User: A phenylalanine on a beta strand stands out among the helices and loops of this site on antibiotic biosynthesis monooxygenase from Sphingomonadales. How does my nanobody meet it?

Target: MIIITGSASIAEESMAEALRIGCEHSARSRSEPGCISHNCYIDAEDRNVIRFYEQWQDMAAVQGHFAVPESQQFVGQINALADSPPKIELFRAEALDAPF

Starting nanobody: ELQLVESGGGLVQAGGSLTVSCAASGFTSNIILEGWSRQAPGKERELVAMINNDGSKFYADTVEGRFTISRDNAKNTLYLQMNSLKPEDTAMYYCVALGRVEGEEYISIDFYWGQGTQVTVSG

The two are predicted to dock like this:
């Protein structure tokens, strides 16, 4: 399983547009092969930060996701709205059995 | 480290043409997506054009049909050819790129911004 985290700091006047395109991106992404979850959030302690949390079955699913033209357009759009460089990180992860 | 340097901005008359360039140096093999954004005085930055590794291109509606993005891989240089320029195209034009960086425990996709080149269209 692959976990992707994303974040962008967005100027207040651009936040409504960032949320609109972010929610559309998450909704579209949830229909892609190998998407387990994809969601868009506002940081509860910093209302100028939009965050993404994603779970993907494997790296092949992630590669397919990054190749989608609408996903590439979204990344470019969010970068244009950001007031500092956005951050995207990918982690290899395994679901654990609860030890309790 | 990836570095981006824009050039070719200047003053041009409305209806004229101009080409801006972005020279990439450093870890250029890590680039996965590149493009141009712009910021006009008093306005939000906007995405203008993008090109991905397979050569697929995107243009904002405001520039489609007038602007052309292209890449010279031998020179590691990105171009934006701007035709039929209008006063509303007056802006600072920024080269942008996304690069993959492999860490010990994770992979990051880093965003790089150039310093910008000014384009001024006189009406």
């Amino acid at each position: 399983m692959i976990i992707i985290t994303g974040s962008a700091s967005i100027a207040e006047e651009s936040m409504a547009e960032a949320l609109r395109i972010g929610c559309e991106h998450s909704a579209r992404s949830r229909s892609e092969p190998g998407c387990i979850s994809h969601n868009c959030y506002i940081d509860a302690e910093d209302r100028n930060v939009i965050r993404f949390y994603e779970q993907w079955q494997d790296m092949a699913a992630v590669q397919g996701h990054f190749a989608v033209p609408e996903s590439q357009q979204f990344v470019g759009q969010i970068n244009a709205l950001a007031d500092s460089p956005p951050k995207i990180e990918l982690f290899r992860a395994e679901a654990l059995d609860a030890p309790f | 480290e990836l570095q981006l340097v824009e050039s070719g901005g200047g003053l041009v008359q409305a209806g004229g043409s101009l080409t801006v360039s972005c020279a990439a140096s450093g870890f250029t093999s890590n680039i996965i997506l590149e493009g141009w954004s712009r910021q006009a005085p008093g306005k939000e930055r906007e995405l203008v054009a993008m090109i991905n590794n397979d050569g697929s291109k995107f243009y904002a509606d405001t520039v489609e049909g007038r602007f052309t993005i292209s890449r010279d891989n031998a020179k590691n240089t990105l171009y934006l050819q701007m035709n039929s320029l209008k006063p509303e195209d007056t802006a600072m034009y920024y080269c942008v790129a996304l690069g993959r960086v492999e860490g010990e425990e994770y992979i990051s996709i880093d965003f790089y911004w150039g310093q910008g080149t000014q384009v001024t269209v006189s009406g």

Expert: All structures and binding effects here are computed, not measured. Numbering runs sequentially along each chain, without an antibody scheme.

That phenylalanine is the target's Phe91, which with Glu89 touches Tyr106 of the binder's CDR3 loop. In the same loop, Ile107 and Ile109 form backbone hydrogen bonds with target Leu90 and Ile88. Binder Phe111 sits among target Val75, Asn79, Pro85, Pro86 and Ile88.

CDR1 and CDR2 meet the target's helical Gln72 and Gln73. From the framework, Leu47 covers target Gly76 and Gln77, while Glu44 and Trp113 hydrogen-bond to target Ser14 and Asn79, respectively.

User: Compare each round with the best design so far. What do L98I, I109L and F111L do?

Expert: Computed binding goes down sharply. In CDR3, Leu98 originally touches target Val75, Ile109 reaches target Phe66, Ile88 and Leu90, and Phe111 lies between helix and strand. The variant has no reliable placement. All three replacements are hydrophobic, which suggests that shape matters too.

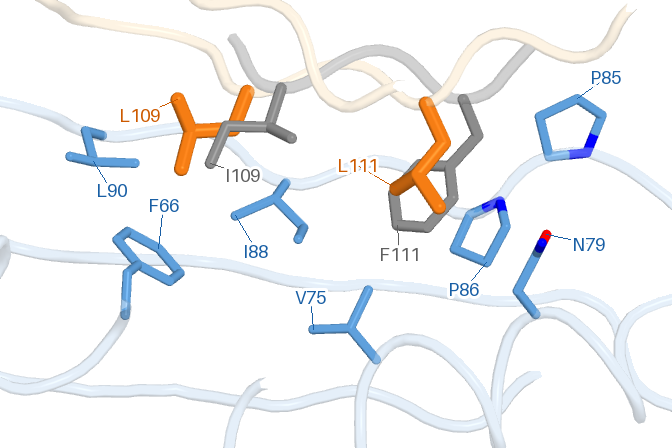
F111L and I109L are shown near target Val75, Pro85 and Ile88, with old side chains gray, new ones orange and target residues blue. Each close-up shows one of several predicted models, with close polar atoms joined by dashes; a bond that most other predictions lack is treated as absent in the text.

User: What about M50D, V96H and I107F?

Expert: The calculation strongly disfavors them and leaves the new contacts uncertain. Aspartate puts a charge where Met50 rests on target Gln73, histidine adds bulk near target Asn79, and phenylalanine enlarges the residue paired with target Leu90. Any of these could be responsible.

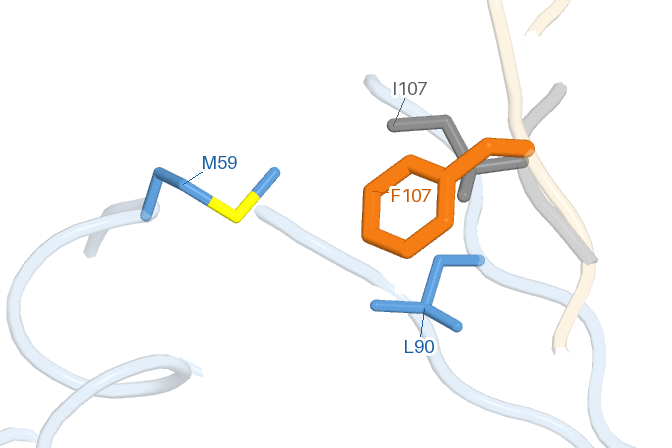
I107F is shown with target Met59 and Leu90.

User: And F58G, Y106M and I107K?

Expert: They are predicted to weaken binding greatly, and no dependable complex emerges. The binder gives up Phe58's ring against target Gln73 and Tyr106's against target Glu89 and Phe91, while position 107 gains a charge. Lost nonpolar contact is a plausible cause.

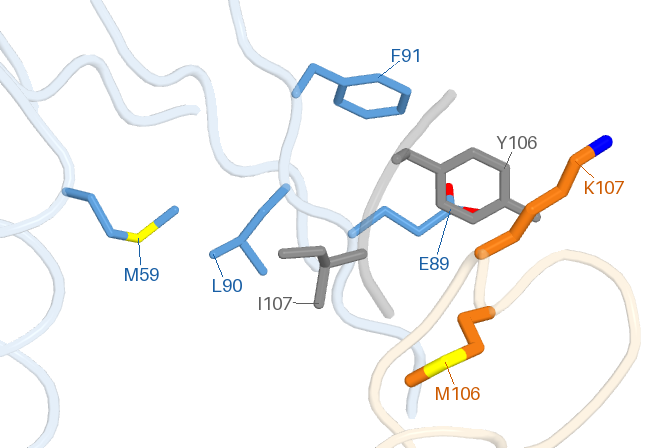
Y106M and I107K are laid onto the earlier pose beside target Glu89, Leu90 and Phe91.

User: How do M50A, N52S and L98F fare?

Expert: Computed binding drops steeply, with the nanobody's position unresolved. Shortening Met50 and Asn52 in CDR2 may cost the contact with target Gln73 and the hydrogen bond to target Gln72. A ring at 98 could also crowd target Val75.

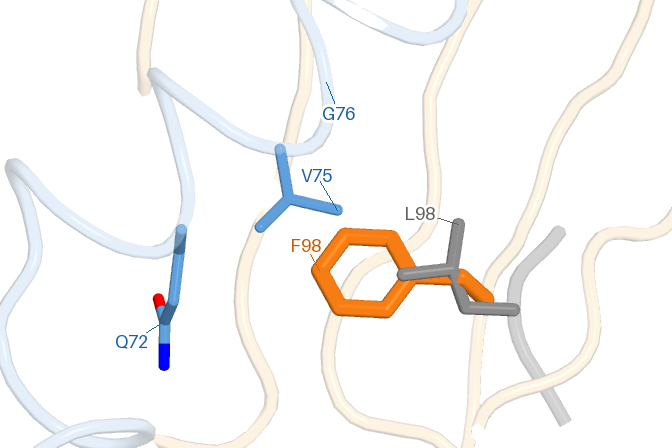
L98F appears with target Gln72, Val75 and Gly76.

User: What happens with L98F, I109T and F111I?

Expert: This set is heavily disfavored by the calculation and yields no trustworthy geometry. Threonine brings a hydroxyl to where Ile109 meets hydrophobic target residues, and isoleucine lacks Phe111's flat face. Together with the larger residue at 98, these may spoil CDR3's fit.

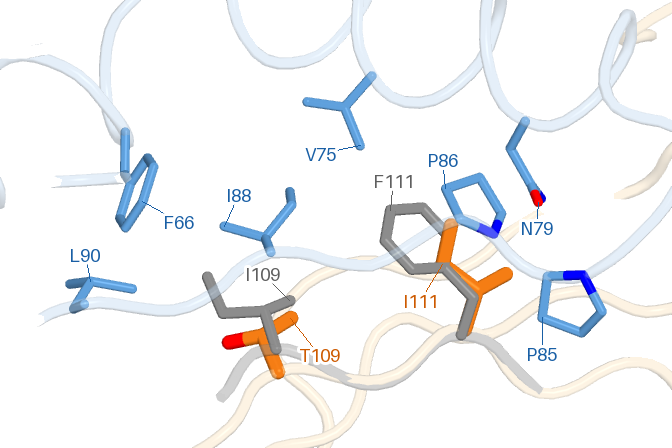
I109T and F111I are overlaid on the earlier pose near target Val75, Ile88 and Leu90.

User: What about L33M, F58I and E104P?

Expert: They are predicted to strengthen binding and are carried forward. Ile58 touches target Gln72 as well as Gln73, where Phe58 reaches only the latter, and Met33 keeps leucine's contact with target Gln72. Position 104 has no lasting contact before or after, though proline may stiffen CDR3, and nearby Tyr106 gains a hydrogen bond to target Glu89. The credit cannot be divided among the mutations.

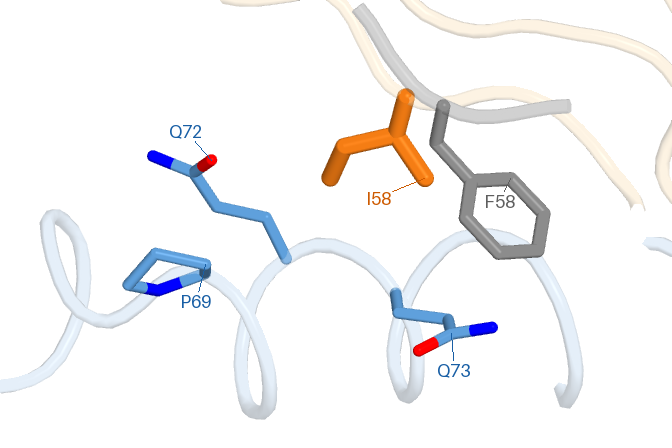
F58I is shown with target Pro69, Gln72 and Gln73.

User: On that design, what do N52Q, Y106V and I107F do?

Expert: Computed binding falls a long way, and the new arrangement is uncertain. Glutamine lengthens the side chain that hydrogen-bonds to target Gln72, and valine cannot supply Tyr106's bond to target Glu89. Either change might hurt, as might the ring beside target Leu90.

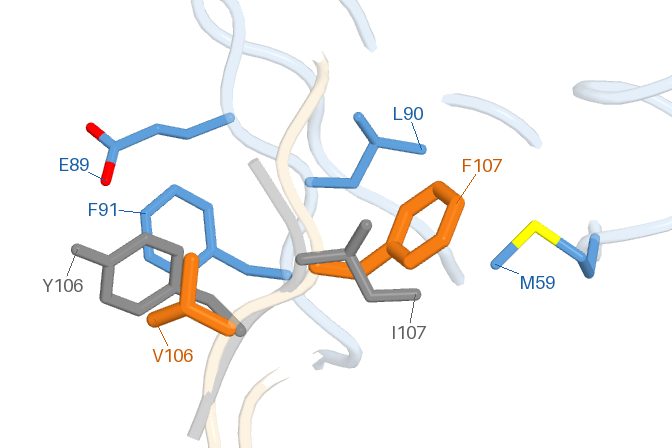
Y106V and I107F appear beside target Glu89, Leu90 and Phe91.

User: And S29D, E105D and Y106R?

Expert: Computed binding goes up, making this the best design so far. Arg106 replaces tyrosine's hydrogen bond to target Glu89 with a salt bridge and still lies against target Phe91. Position 29 remains without steady contact, and 105 still only grazes target Phe91. Charge pairing is an appealing explanation, but this round does not isolate it.

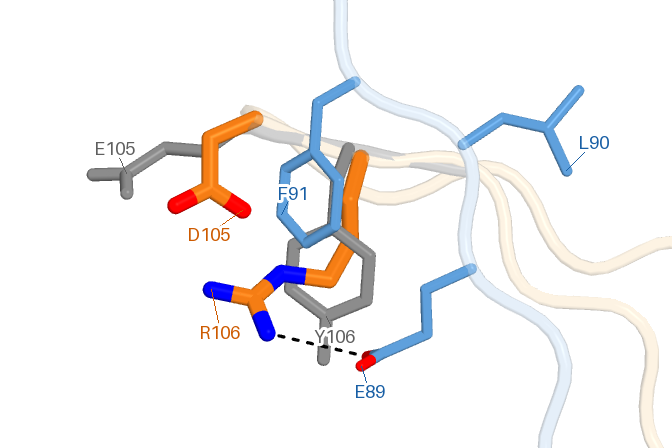
Y106R and E105D are shown with target Glu89, Leu90 and Phe91.

User: How about I58T, I109F and F111V?

Expert: They are predicted to diminish binding severely, leaving no credible placement. Threonine offers less nonpolar surface where Ile58 now spans target Pro69, Gln72 and Gln73. Enlarging 109 while shrinking 111 may also mismatch the surface around target Ile88.

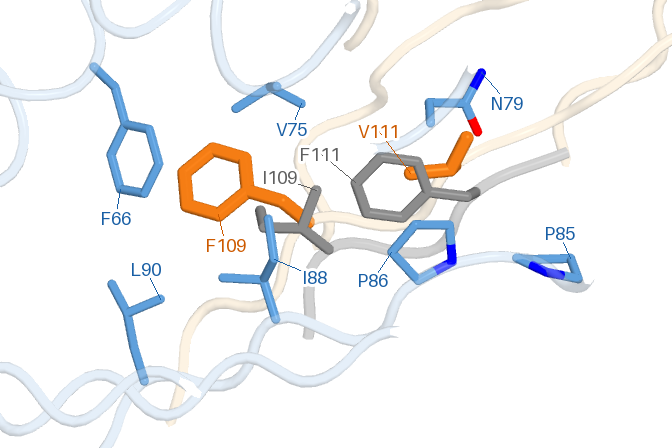
F111V and I109F appear among target Val75, Pro85, Ile88 and Leu90.

User: What comes of I58V, R106Y and F111Y?

Expert: The calculation disfavors them by a wide margin and cannot place the binder reliably. Valine trims position 58, and Tyr106 cannot form the salt bridge to target Glu89. Tyr111 adds a hydroxyl in largely nonpolar surroundings, where it may lack room or a partner.

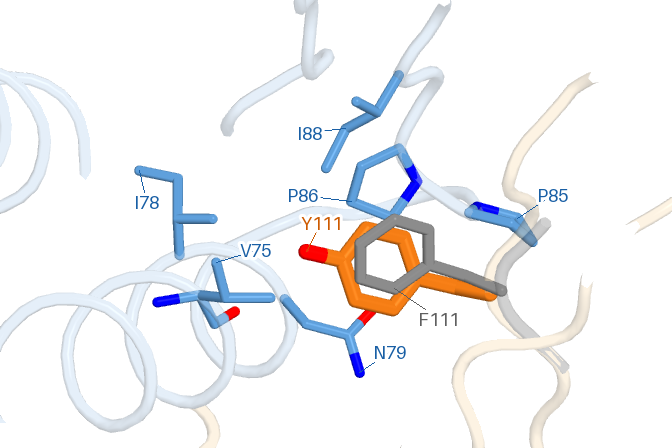
F111Y is laid onto the earlier pose near target Val75, Ile78, Asn79 and Pro86.

User: And D105E, R106N and F111W?

Expert: Computed binding goes far down. Glu105 still only brushes target Phe91, and Asn106 makes a hydrogen bond to target Glu89 in place of the salt bridge. Trp111 gains target Gly76 but loses Ile88. Framework Arg45 and Leu47 also lose target Ala80 and Gln77, respectively, suggesting that the binder sits differently.

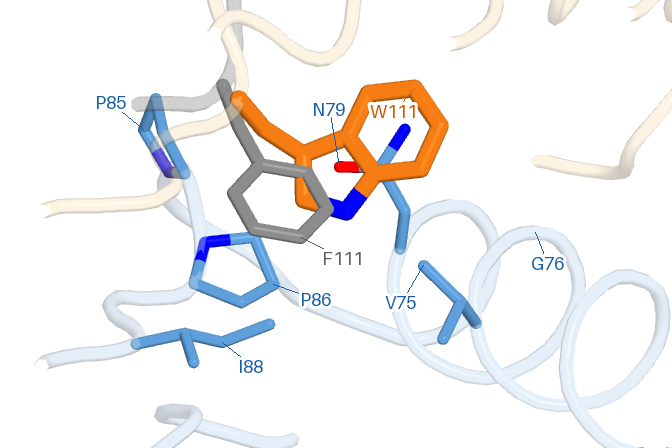
F111W is shown with target Val75, Gly76, Asn79 and Ile88.

User: What do G99R, G103L and S108R do?

Expert: They are predicted to boost binding, and all three are kept. The contacts do not readily explain why: 99 and 103 have no steady partner before or after, and Arg108, like serine, only skims target Ile88 and Glu89. Binder Ile107 gains packing against target Leu90, while Asn52 loses its hydrogen bond to target Gln72. Replacing flexible glycines may steady CDR3.

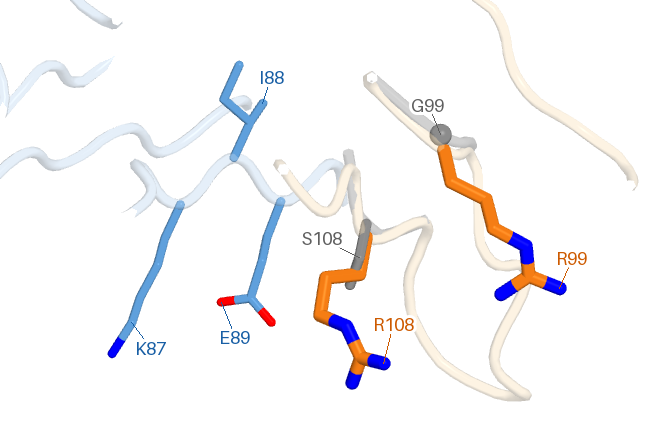
S108R and G99R are shown with target Lys87, Ile88 and Glu89.

User: What about M33L, N53S and R106Y?

Expert: Computed binding goes down. Leu33 still meets target Gln72, Asn52 regains its hydrogen bond there, and 53 remains without steady contact. Tyr106 rests against target Glu89 and Phe91 with no salt bridge, so it may suit this spot less well than arginine.

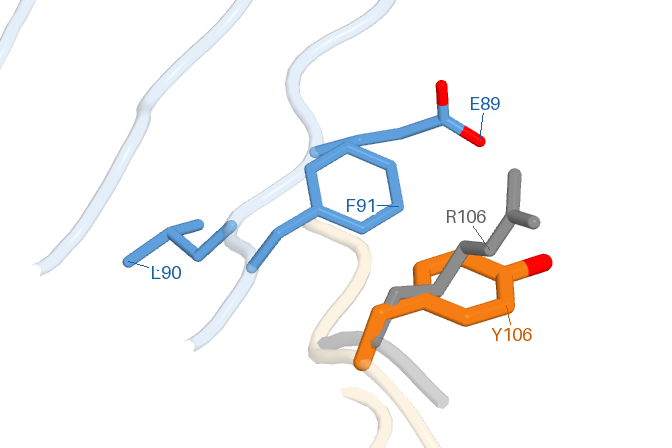
R106Y appears beside target Glu89, Leu90 and Phe91.

User: How do M33L, L98I and F111S fare?

Expert: Predicted binding is about unchanged, so the best design so far stands. Ser111 gives up most of the ring's contacts but keeps target Pro85 and hydrogen-bonds to target Asn79. Leu33 and Ile98 both settle against target Val75, while Ile107 loses its packing on target Leu90. The new contacts may offset the missing ring.

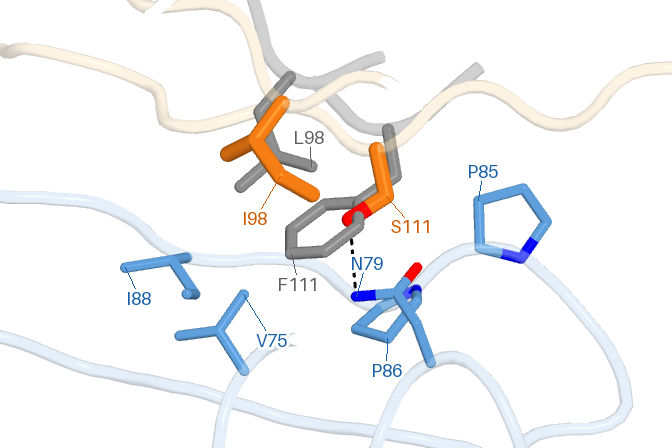
F111S and L98I are shown with target Val75, Asn79 and Pro85.

User: And N52Y, V96Y and F111W?

Expert: These are predicted to weaken binding. Tyr52 keeps target Gln72, Tyr96 meets target Asn79 more fully than valine, and Trp111 retains phenylalanine's partners. However, binder Met33 loses target Gln72, and Leu47 loses target Gln73 and Gln77. The added bulk may push these residues off the helix.

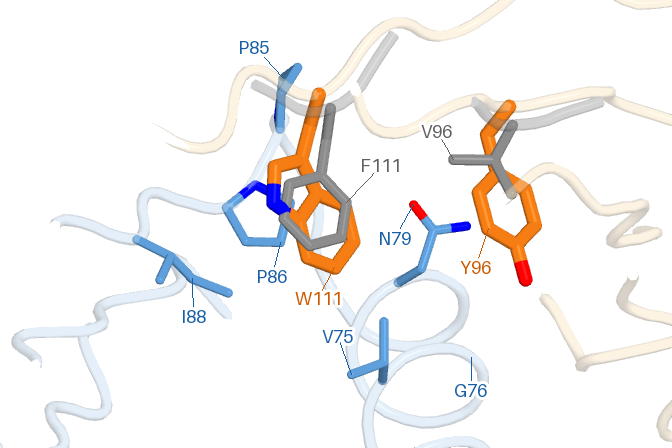
F111W and V96Y appear near target Val75, Asn79 and Pro85.

User: What happens with R106W, R108F and F111V?

Expert: The calculation strongly disfavors them, and the bound geometry is unclear. Both arginines near target Glu89 become neutral rings, while valine lacks phenylalanine's reach and serine's hydroxyl. Lost charge and poorer packing could both contribute.

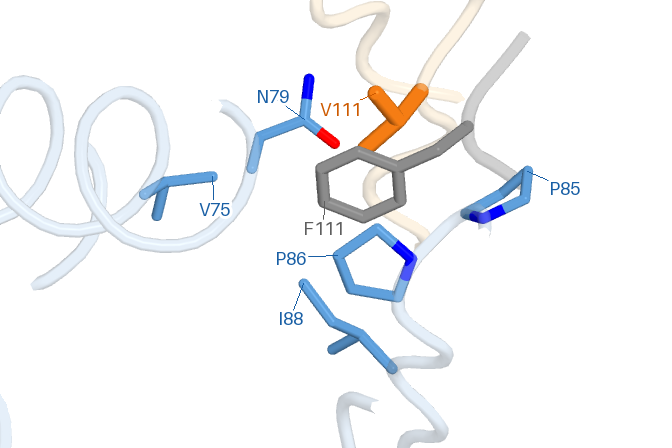
F111V is shown among target Val75, Asn79, Pro85 and Ile88.

User: How about I58F, R106H and I107T?

Expert: Computed binding drops markedly. Phe58 keeps only target Gln73, losing Pro69 and Gln72, and His106 trades the salt bridge to target Glu89 for a hydrogen bond. Thr107 preserves the contacts with target Leu90. Binder Met50 shifts from target Gly76 to Gln72 and Gln73, and Leu47 loses target Gln73. This suggests a poorer fit on the helix, even though Asn52 regains its hydrogen bond.

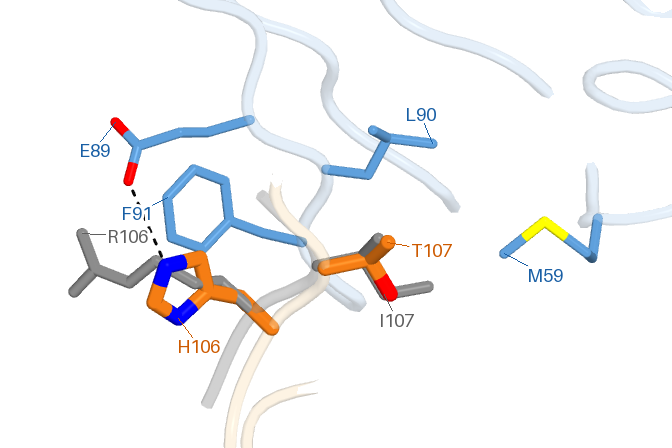
R106H and I107T are shown with target Met59, Glu89, Leu90 and Phe91.

User: What do N53S, I58V and R106G do?

Expert: Computed binding holds roughly level, and the mutations are not kept. Val58 retains isoleucine's partners, and Ser53 has no steady contact. Gly106 loses target Glu89 and Phe91 and merely brushes Leu90, so the salt bridge appears dispensable here. There may be compensation, as binder Met33 gains target Val75 and Ser56 hydrogen-bonds to target Gln72.

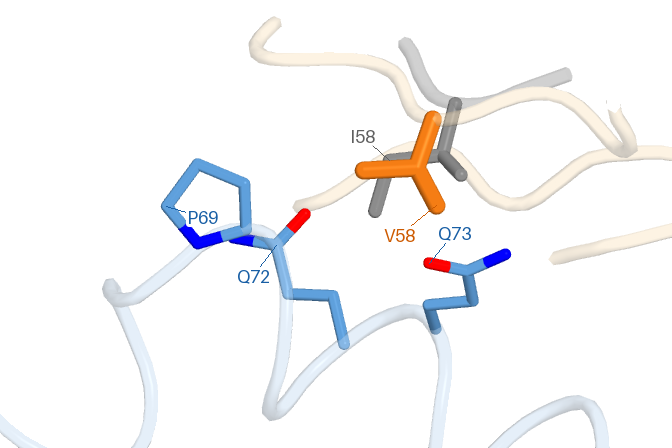
I58V appears with target Pro69, Gln72 and Gln73.

User: And M33L, L98A and R106Y?

Expert: They are predicted to diminish binding greatly. Leu33 leaves target Gln72, Ala98 loses leucine's light touch on target Val75, and Tyr106 makes a hydrogen bond to target Glu89 instead of a salt bridge. Binder Met50 and Asn52 gain contact with target Gln72, but Leu47, Met50 and Ile58 lose target Gln73, Gly76 and Pro69, respectively. M33L and R106Y cost less when combined with N53S, which hints that alanine is too small at 98.

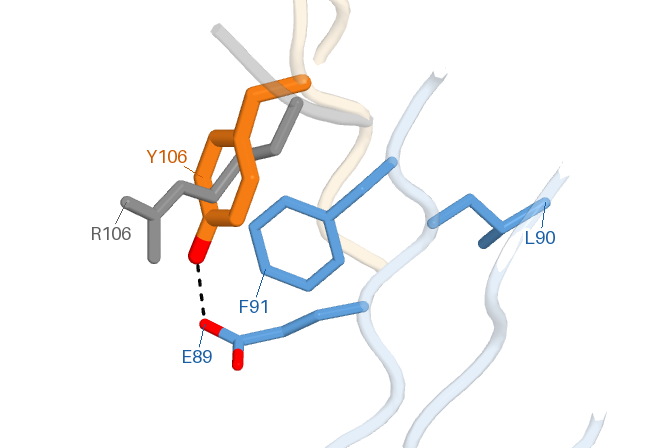
R106Y is shown with target Glu89, Leu90 and Phe91.

User: Which design comes out best overall?

Expert: The one carrying S29D, L33M, F58I, G99R, G103L, E104P, E105D, Y106R and S108R. Its computed binding is far above the starting design's, and its interface is confidently predicted.

Final nanobody: ELQLVESGGGLVQAGGSLTVSCAASGFTDNIIMEGWSRQAPGKERELVAMINNDGSKIYADTVEGRFTISRDNAKNTLYLQMNSLKPEDTAMYYCVALRRVELPDRIRIDFYWGQGTQVTVSG

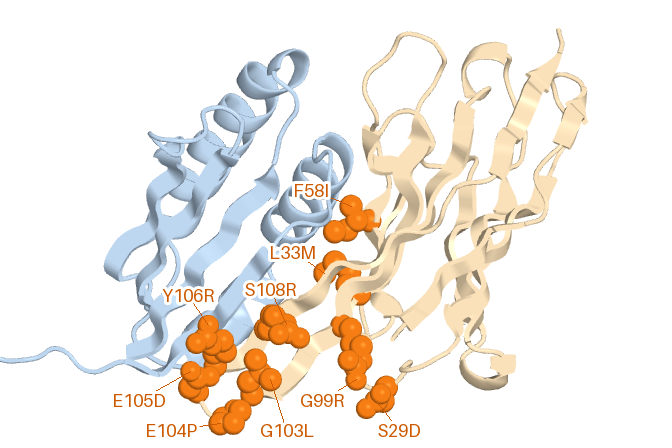
The whole final complex is shown with the target pale blue, the binder pale orange and side chains that differ from the start as orange spheres.

User: What does this target want from a binder?

Expert: The predictions favor a CDR3 that pairs its backbone with target Ile88 and Leu90, with isoleucine at binder positions 107 and 109. Every set replacing either fares much worse, although mutations always come in groups, so each single-position preference is an inference.

Between the target's helix and strand, they favor binder Phe111, with Trp113 hydrogen-bonding to target Asn79. Serine at 111 is tolerated in a design where Leu33 and Ile98 cover target Val75. Along the helix, they favor moderately sized nonpolar binder residues: Met33, Leu47, Met50, isoleucine or valine at 58, and leucine or isoleucine at 98. Arginine at 106 suits target Glu89 and Phe91, though glycine is tolerated in one combination. CDR3 positions with little direct contact also seem to matter, perhaps by shaping the loop.

The predictions argue against combinations with aliphatic residues or larger rings at 111, alanine or phenylalanine at 98, a return to tyrosine at 106, or several bulky additions facing the helix.